Mutational analysis of a minibinder against a peptidylprolyl isomerase

The target was a peptidylprolyl isomerase from Eubacteriales, or possibly one domain of it.

Target sequence: MKENMKCIVNGQALSKTEFNRQKEYLKASFNQRQMEWKEEEIENLALEQMIGQALLLQEAGKKEIKPSAEKIEQNVENVRSQFSTEEEFNQALESQNMTLEQLEADISKELSVNDFLEQTIPREETVVTEEEISAFYEQYKANAGDQAQSLELVKGQIEQILSQQKVGHAIGKVVEKLKTESQIETFI

Starting binder sequence: QSDMERYAEPIKMIRQVKGMLKQLKAKIKAEGGNMSEYKFLFKLKDLFLEVEKKFKKYKKMKAGSKDAKALKIEIIQELALIIGYLQLALN

Backbone model:
């Protein structure tokens, strides 16, 4: 029986267990960012993100995009280094009922998706020009008035803000296209 | 298609702006500032109010219409600008 199925994406079953985990991740993220939320909104966002991630991972798999073992190990070490001791790292894994093997698998999926997106999104869609920085700054200055920081102080941050916006937009276009080419079924 | 697809991103961004405005007010207060003299805060609130009006209009429009799709893009772009300004103000 398929009691634990939340949706099927191109024949791939995504579980209610995974859905609930995604909801808890979103709630924690909203709380950390001091963002209010409603259960229905979290459910809608969690489902949308699960479907998008499944589509991207499936596409990376079709193109046989896989990270090297060395790169997975480097990324595991980056996570491990955020803990003061090996014991703290192992306790964090155990508290989430996660093995090192599962962490490596999750990192492998993330790297595959990121590599696919890097190969798929044209560089010009994510490059921020001096003209764009200047235009954003002039609008900021007009709105902030005397409280505007100088361009020299905020230029790097503006570039980062605009780059993140362009990347988010580009990823959204990729996912939307994949949705139009896919069979997606959702269960209550 | 569904309310999930139509509203999820704008609602998330609206929640983000509200949270960041709260943080900005707290920052001004902690720095000993006078809220009534921080004109940028009031400008950000005005910009956000206008976007919220557009979102209310958007929700009343026929789903999938050309005009509704265009308004959604406009709302998202304006929310992104407000978030950018708030990121600079909170730095």
């Amino acid at each position: 029986m398929k009691e634990n199925m939340k949706c099927i994406v191109n024949g791939q079953a995504l579980s209610k267990t995974e859905f609930n985990r995604q909801k808890e991740y979103l709630k924690a993220s909203f709380n950390q960012r001091q963002m209010e939320w409603k259960e229905e909104e979290i459910e809608n966002l969690a489902l949308e993100q699960m479907i998008g991630q499944a589509l991207l991972l499936q596409e990376a798999g079709k193109k046989e995009i896989k990270p090297s073992a060395e790169k997975i190990e480097q990324n595991v070490e980056n996570v491990r280094s955020q803990f003061s001791t090996e014991e703290e790292f192992n306790q964090a894994l155990e508290s989430q009922n996660m093995t090192l093997e599962q962490l490596e698998a999750d990192i492998s999926k993330e790297l595959s998706v990121n590599d696919f997106l890097e190969q798929t999104i044209p560089r010009e869609e994510t490059v921020v020009t001096e003209e764009e920085i200047s235009a954003f700054y002039e609008q900021y200055k007009a709105n902030a008035g005397d409280q505007a920081q100088s361009l020299e102080l905020v230029k790097g941050q503006i570039e980062q803000i605009l780059s993140q916006q362009k990347v988010g937009h580009a990823i959204g276009k990729v996912v939307e296209k994949l949705k139009t080419e896919s069979q997606i079924e959702t269960f209550i | 298609q569904s309310d999930m697809e139509r509203y999820a991103e704008p609602i998330k961004m609206i929640r983000q702006v509200k949270g960041m405005l709260k943080q900005l007010k707290a920052k001004i207060k902690a720095e000993g500032g006078n809220m009534s003299e921080y004109k940028f805060l009031f400008k950000l609130k005005d910009l956000f109010l206008e976007v919220e009006k557009k979102f209310k209009k958007y929700k009343k429009m026929k789903a999938g219409s050309k005009d509704a799709k265009a308004l959604k893009i406009e709302i998202i772009q304006e929310l992104a600008l407000i978030i950018g300004y708030l990121q600079l103000a909170l730095n």

All structures and binding effects described here came from computation rather than experiment.

In the first round, K12F did not appreciably alter the predicted association relative to the parent (the best design so far). In the binder's helix 1, lysine had rested against target L45, near the like-charged R33. Phenylalanine removed that repulsion and also reached target F30 and M35 in a shifted pose, but the added contact brought no evident benefit, and the mutation was not kept.

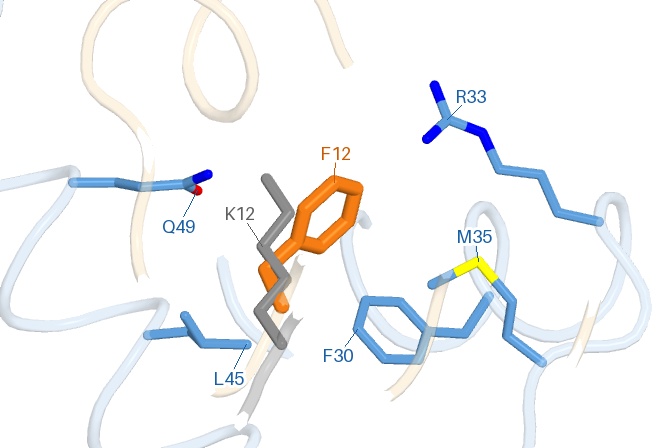
K12F near target F30, R33, M35 and L45, with the old side chain gray, the new one orange and target residues blue. In every panel, a dashed line is a polar contact in that particular model; only those that persist from model to model count as bonds in the text.

With R15I and F40L introduced, the predicted affinity fell sharply. Position 15 in helix 1 lost its salt bridge to target E41. In helix 2, F40 had lain against target Y140, N143, A144 and Q147, whereas leucine met only Q165 as the binder moved. Either loss could have been responsible, and the pair was rejected.

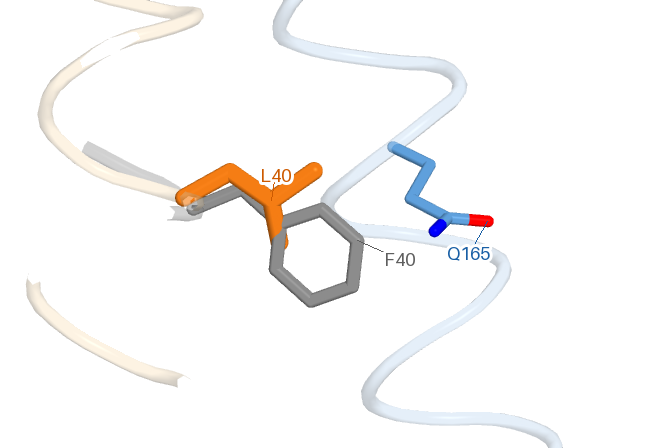
F40L near target Q165, with the old binder laid onto the new pose.

The prediction for Q23K with A80N was essentially no change, and the parent stood. Both positions retained their hydrogen bonds, to the backbone of target R33 and to target Q165 respectively. The new side chains added contact with target Q34 and Q165, apparently to little effect.

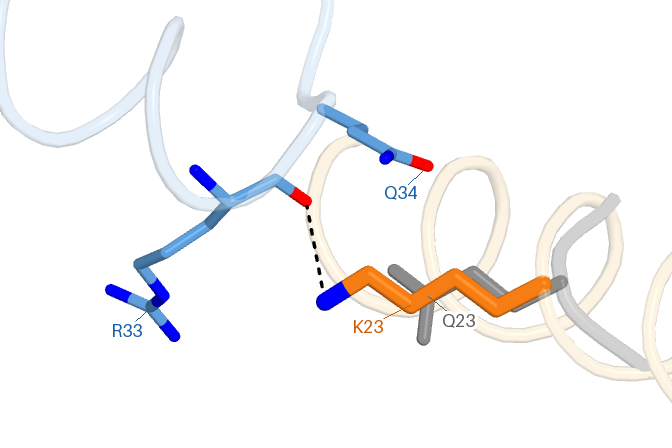
Q23K beside target R33 and Q34.

Relative to the parent, R15M weakened the modelled association and was discarded. Methionine touched target F30, W37 and E41 but could not form arginine's salt bridge. Pairing with target E41 thus seemed to be worth more than nonpolar contact, even with the target's positive K38 nearby.

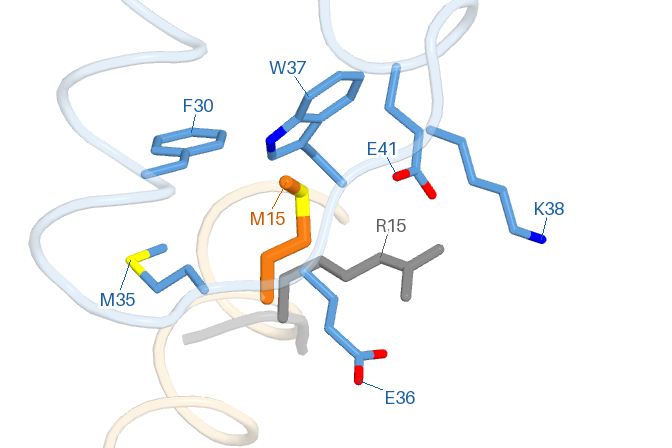
R15M among target F30, W37, K38 and E41.

With K12L introduced, the computed affinity held roughly steady, so lysine stayed. Leucine contacted target F30 and L45, while a shift in pose separated binder Q16 and Q23 from target M35 and R33. Neither an aromatic nor an aliphatic residue had offered a net advantage here.

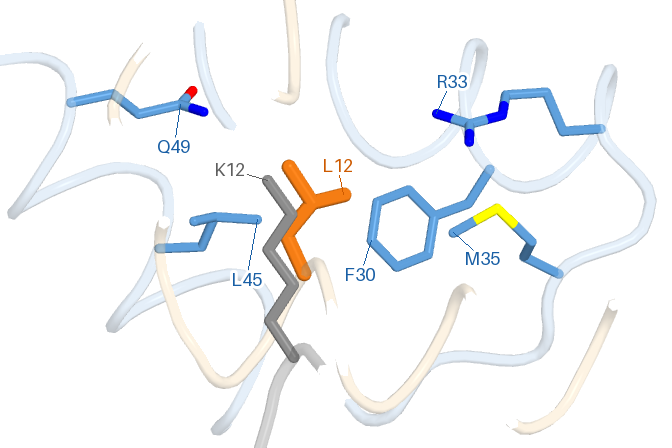
K12L near target F30, R33 and L45.

For R15K with A80G, predicted binding was about the same, and neither was adopted. Lysine preserved the salt bridge to target E41, consistent with a need for positive charge. Glycine kept the hydrogen bond to target Q165, which used the binder's backbone and required no side chain.

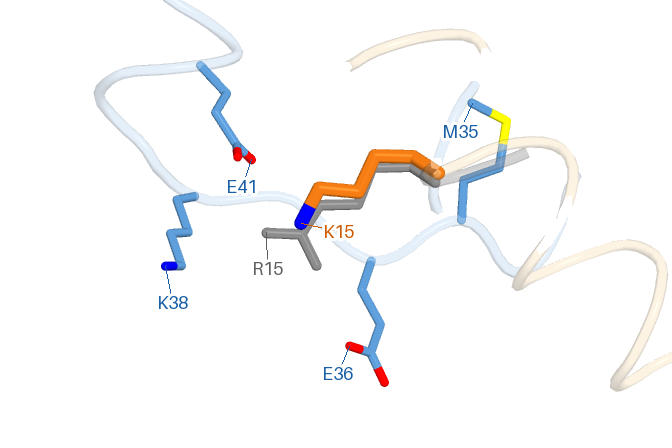
R15K near target K38 and E41.

Relative to the parent, D3V strengthened the predicted association and was carried forward. Aspartate, in the binder's N-terminal loop, had made no stable contact. Valine settled against target V113, L117 and I171, and its backbone hydrogen-bonded to E110, while binder M4 gained contact with target Q49, G52 and Q53. Replacing a charge with a nonpolar group probably let the loop anchor on this hydrophobic patch.

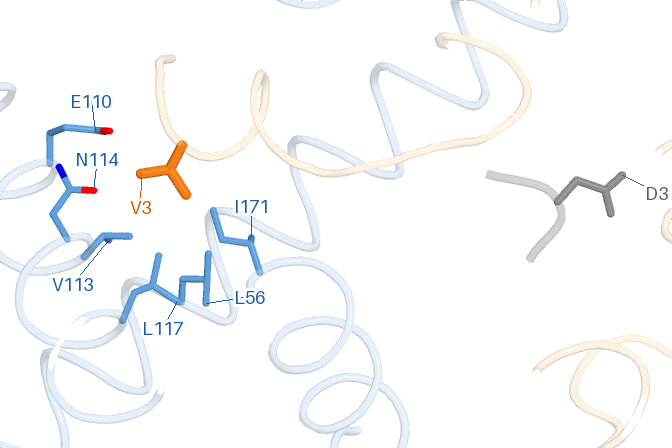
D3V near target E110, V113, L117 and I171, with the old binder laid onto the new pose.

With Y7F and E37I introduced, the expected affinity fell, and both were dropped. In the new parent, loop residue Y7 hydrogen-bonded to target E48 and E176 and lay against I171, G172 and V175. Phenylalanine held no stable contact, and the pose shifted. Binder E37 had only grazed target Q147 before isoleucine lost that contact, so the missing hydroxyl was the likelier cause, although it was not tested alone.

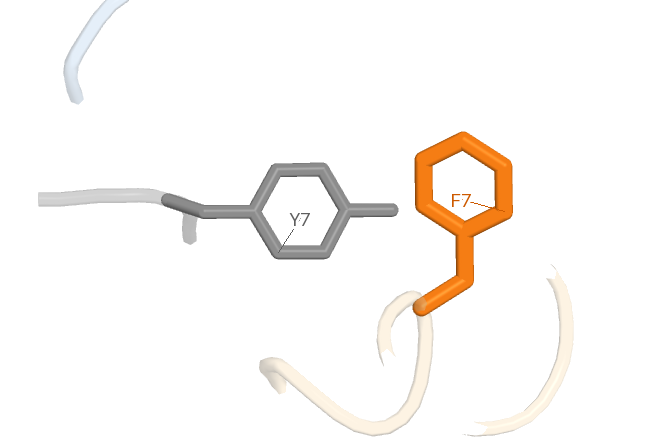
Y7F, with the old binder laid onto the new pose and no target residue close enough to draw.

The prediction for E5D with A80N was a gain, and this variant became the parent. The shorter acid in the loop still hydrogen-bonded to target Y25, and position 80 in helix 3 still engaged target Q165. Elsewhere, binder M4 and Y85 gained hydrogen bonds to target Q49 and N143, while binder K72 lost a salt bridge to target E176. The unchanged local contacts did not explain the gain, and neither mutation could be credited alone.

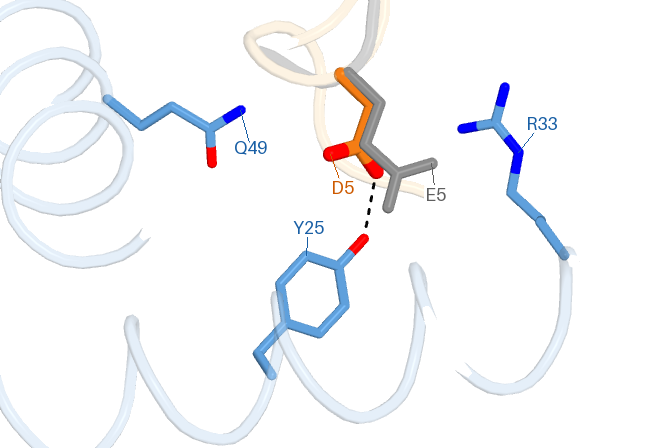
E5D near target Y25, R33 and Q49.

Relative to this parent, E9F with Q23K left the modelled association about level and was not retained. Phenylalanine relieved a like-charge pairing between the loop and target E48 and spread over L45, E48 and Q49, while lysine hydrogen-bonded to the backbone of target R33. Losses elsewhere, including the bond from binder Y7 to target E48, may have offset these additions.

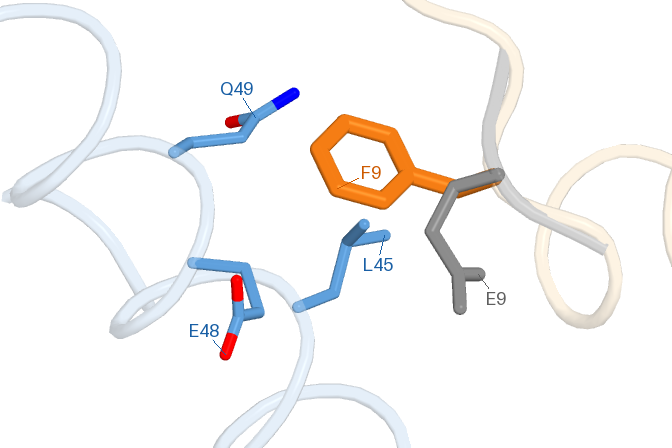
E9F against target L45, E48 and Q49.

With M4Q and R15K introduced, the predicted affinity fell steeply, and the parent was kept. Glutamine stayed against target Q49, G52 and Q53 but lost the backbone hydrogen bond to Q49. Lysine kept the bridge to target E41 but gave up contact with F30 and E36. The earlier tolerance of R15K pointed to the polar replacement of methionine, although that comparison involved a different parent.

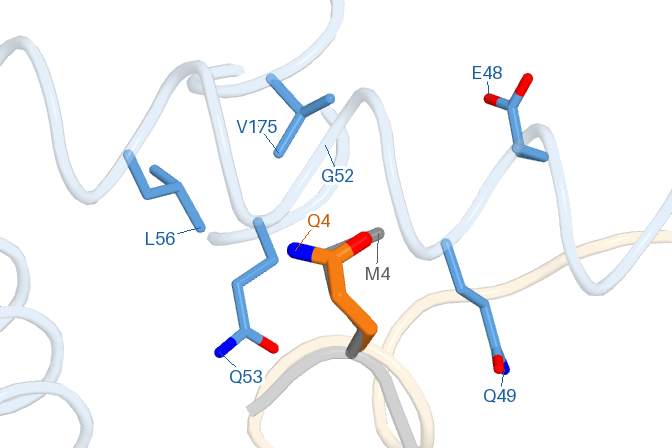
M4Q near target Q49, G52 and Q53.

The computed result for L88M was a loss, so leucine remained. From helix 3, it fitted among target Y140, V154, Q157, I158 and I161. Methionine reached all of these and F136 too, but the backbone hydrogen bond to target Q149 disappeared, as did the bond from binder Y85 to target N143. The site appeared to prefer the branched shape to a longer, more flexible chain.

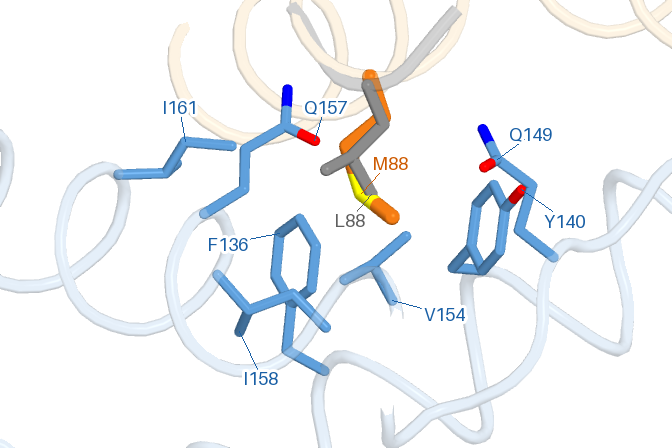
L88M among target F136, Y140, V154, I158 and I161.

Relative to the parent, L81S with L88E greatly weakened the predicted association and was rejected. Serine gave up leucine's contacts with target F136 and Q139, glutamate left the hydrophobic site that binder L88 had filled, and the binder adopted a different pose. Burying a charge there would probably be costly, though the two effects were not separated.

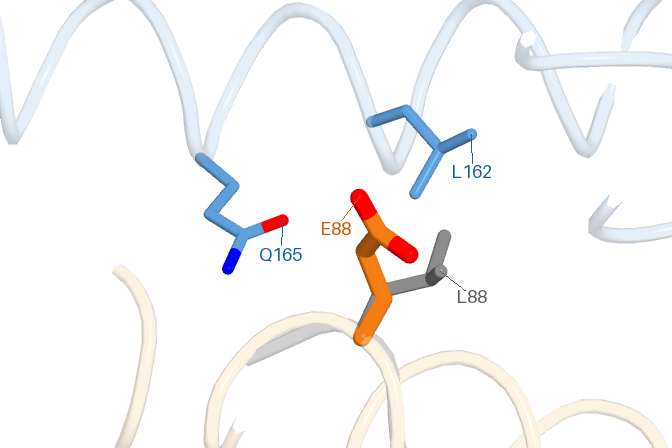
L88E near target L162 and Q165, with the old binder laid onto the new pose.

With K72R and N80Y introduced in helix 3, the modelled affinity scarcely moved, and neither was kept. Arginine exchanged a marginal contact with target E176 for a salt bridge to E48, and tyrosine engaged target Q165 as asparagine had. An extra salt bridge therefore did not guarantee a gain, and position 80 again seemed permissive.

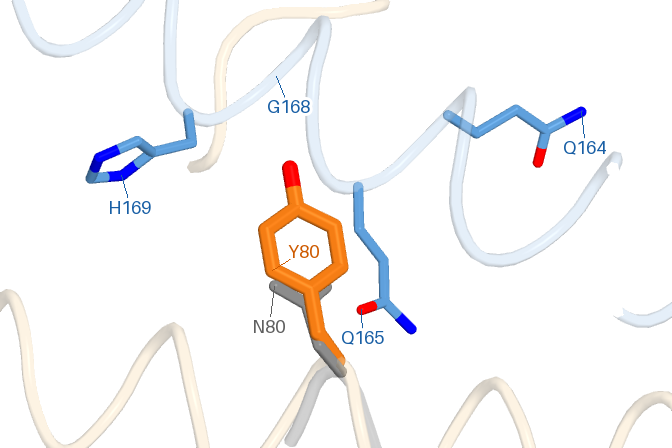
N80Y near target Q164, Q165, G168 and H169.

The prediction for Q1R with L47Y was a loss, and the pair was set aside. The binder's first residue only brushed target Y25 and E110 in either form, while position 47 in helix 2 lost a faint contact with target N143. Binder Y38 and F40 also let go of target Q147, suggesting an indirect effect that the mutated residues' own contacts did little to explain.

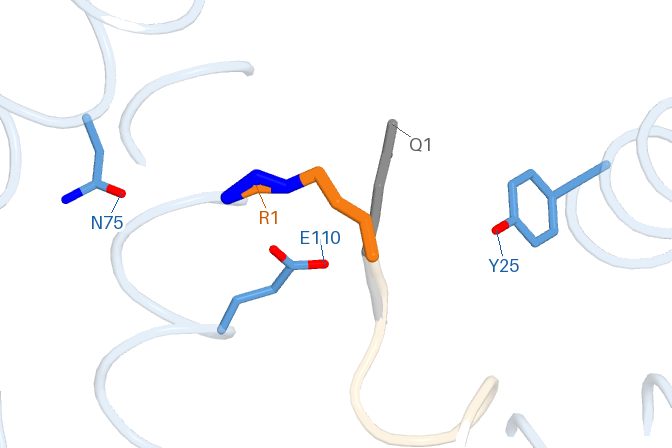
Q1R near target Y25, N75 and E110.

Relative to the parent, Q16D with Y85F weakened the computed association and was not adopted. In helix 1, aspartate traded contact with target M35 for a salt bridge to R33, while binder I11 and K12 parted from target E41 and F30. In helix 3, phenylalanine kept tyrosine's ring contacts but lost its hydrogen bond to target N143. Either the disturbance of helix 1 or the missing bond could have contributed.

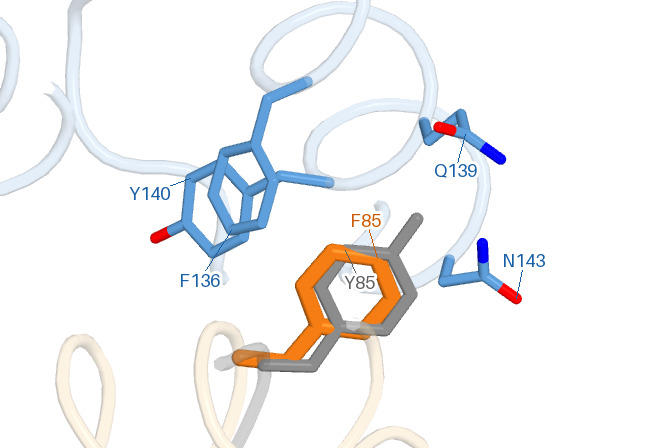
Y85F among target F136, Q139, Y140 and N143.

With E9F and Y85F introduced, the predicted affinity rose, and both were kept. Binder F9 again replaced a repulsive acid with a ring lying across target L45, E48 and Q49, and binder D5 gained a hydrogen bond to target Q49. Binder F85 remained against target F136, Q139, Y140 and N143, so the hydroxyl was dispensable in this setting. This cast suspicion on Q16D in the preceding round, but neither phenylalanine was tested alone, and the gain belonged to the pair.

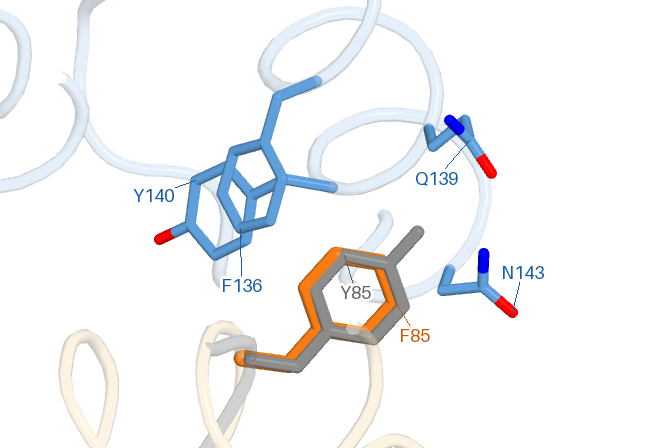
Y85F, made alongside E9F, with target F136, Q139, Y140 and N143.

This variant was the best overall. It carried D3V, E5D, E9F, A80N and Y85F and was predicted to bind far better than the starting design.

Final binder sequence: QSVMDRYAFPIKMIRQVKGMLKQLKAKIKAEGGNMSEYKFLFKLKDLFLEVEKKFKKYKKMKAGSKDAKALKIEIIQELNLIIGFLQLALN

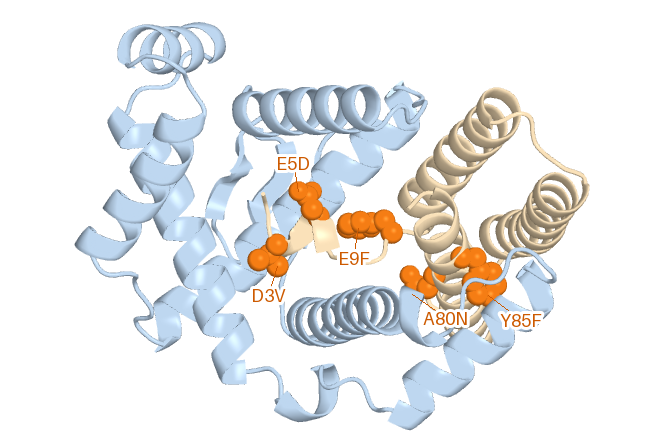
The final complex, with the target pale blue, the binder pale orange and side chains that differ from the start as orange spheres.

Taken together, the predictions favored a binder with nonpolar anchors in both its N-terminal loop and helix 3. In the loop, this meant valine at position 3 against target V113, L117 and I171, methionine at 4 and a hydrogen-bonding tyrosine at 7, with aspartate at 5 and phenylalanine at 9 supported only as members of pairs. In helix 3, it meant leucines at 81 and 88 and an aromatic ring at 85, covering the target surface around F136, Y140 and I161. Between these anchors, the models preferred a positive charge at binder position 15 facing target E41, and probably phenylalanine at 40, whereas positions 12 and 80 accepted varied side chains. They argued against removing the charge at 15, replacing leucine at 88 even with methionine, or putting polar residues at the nonpolar anchors.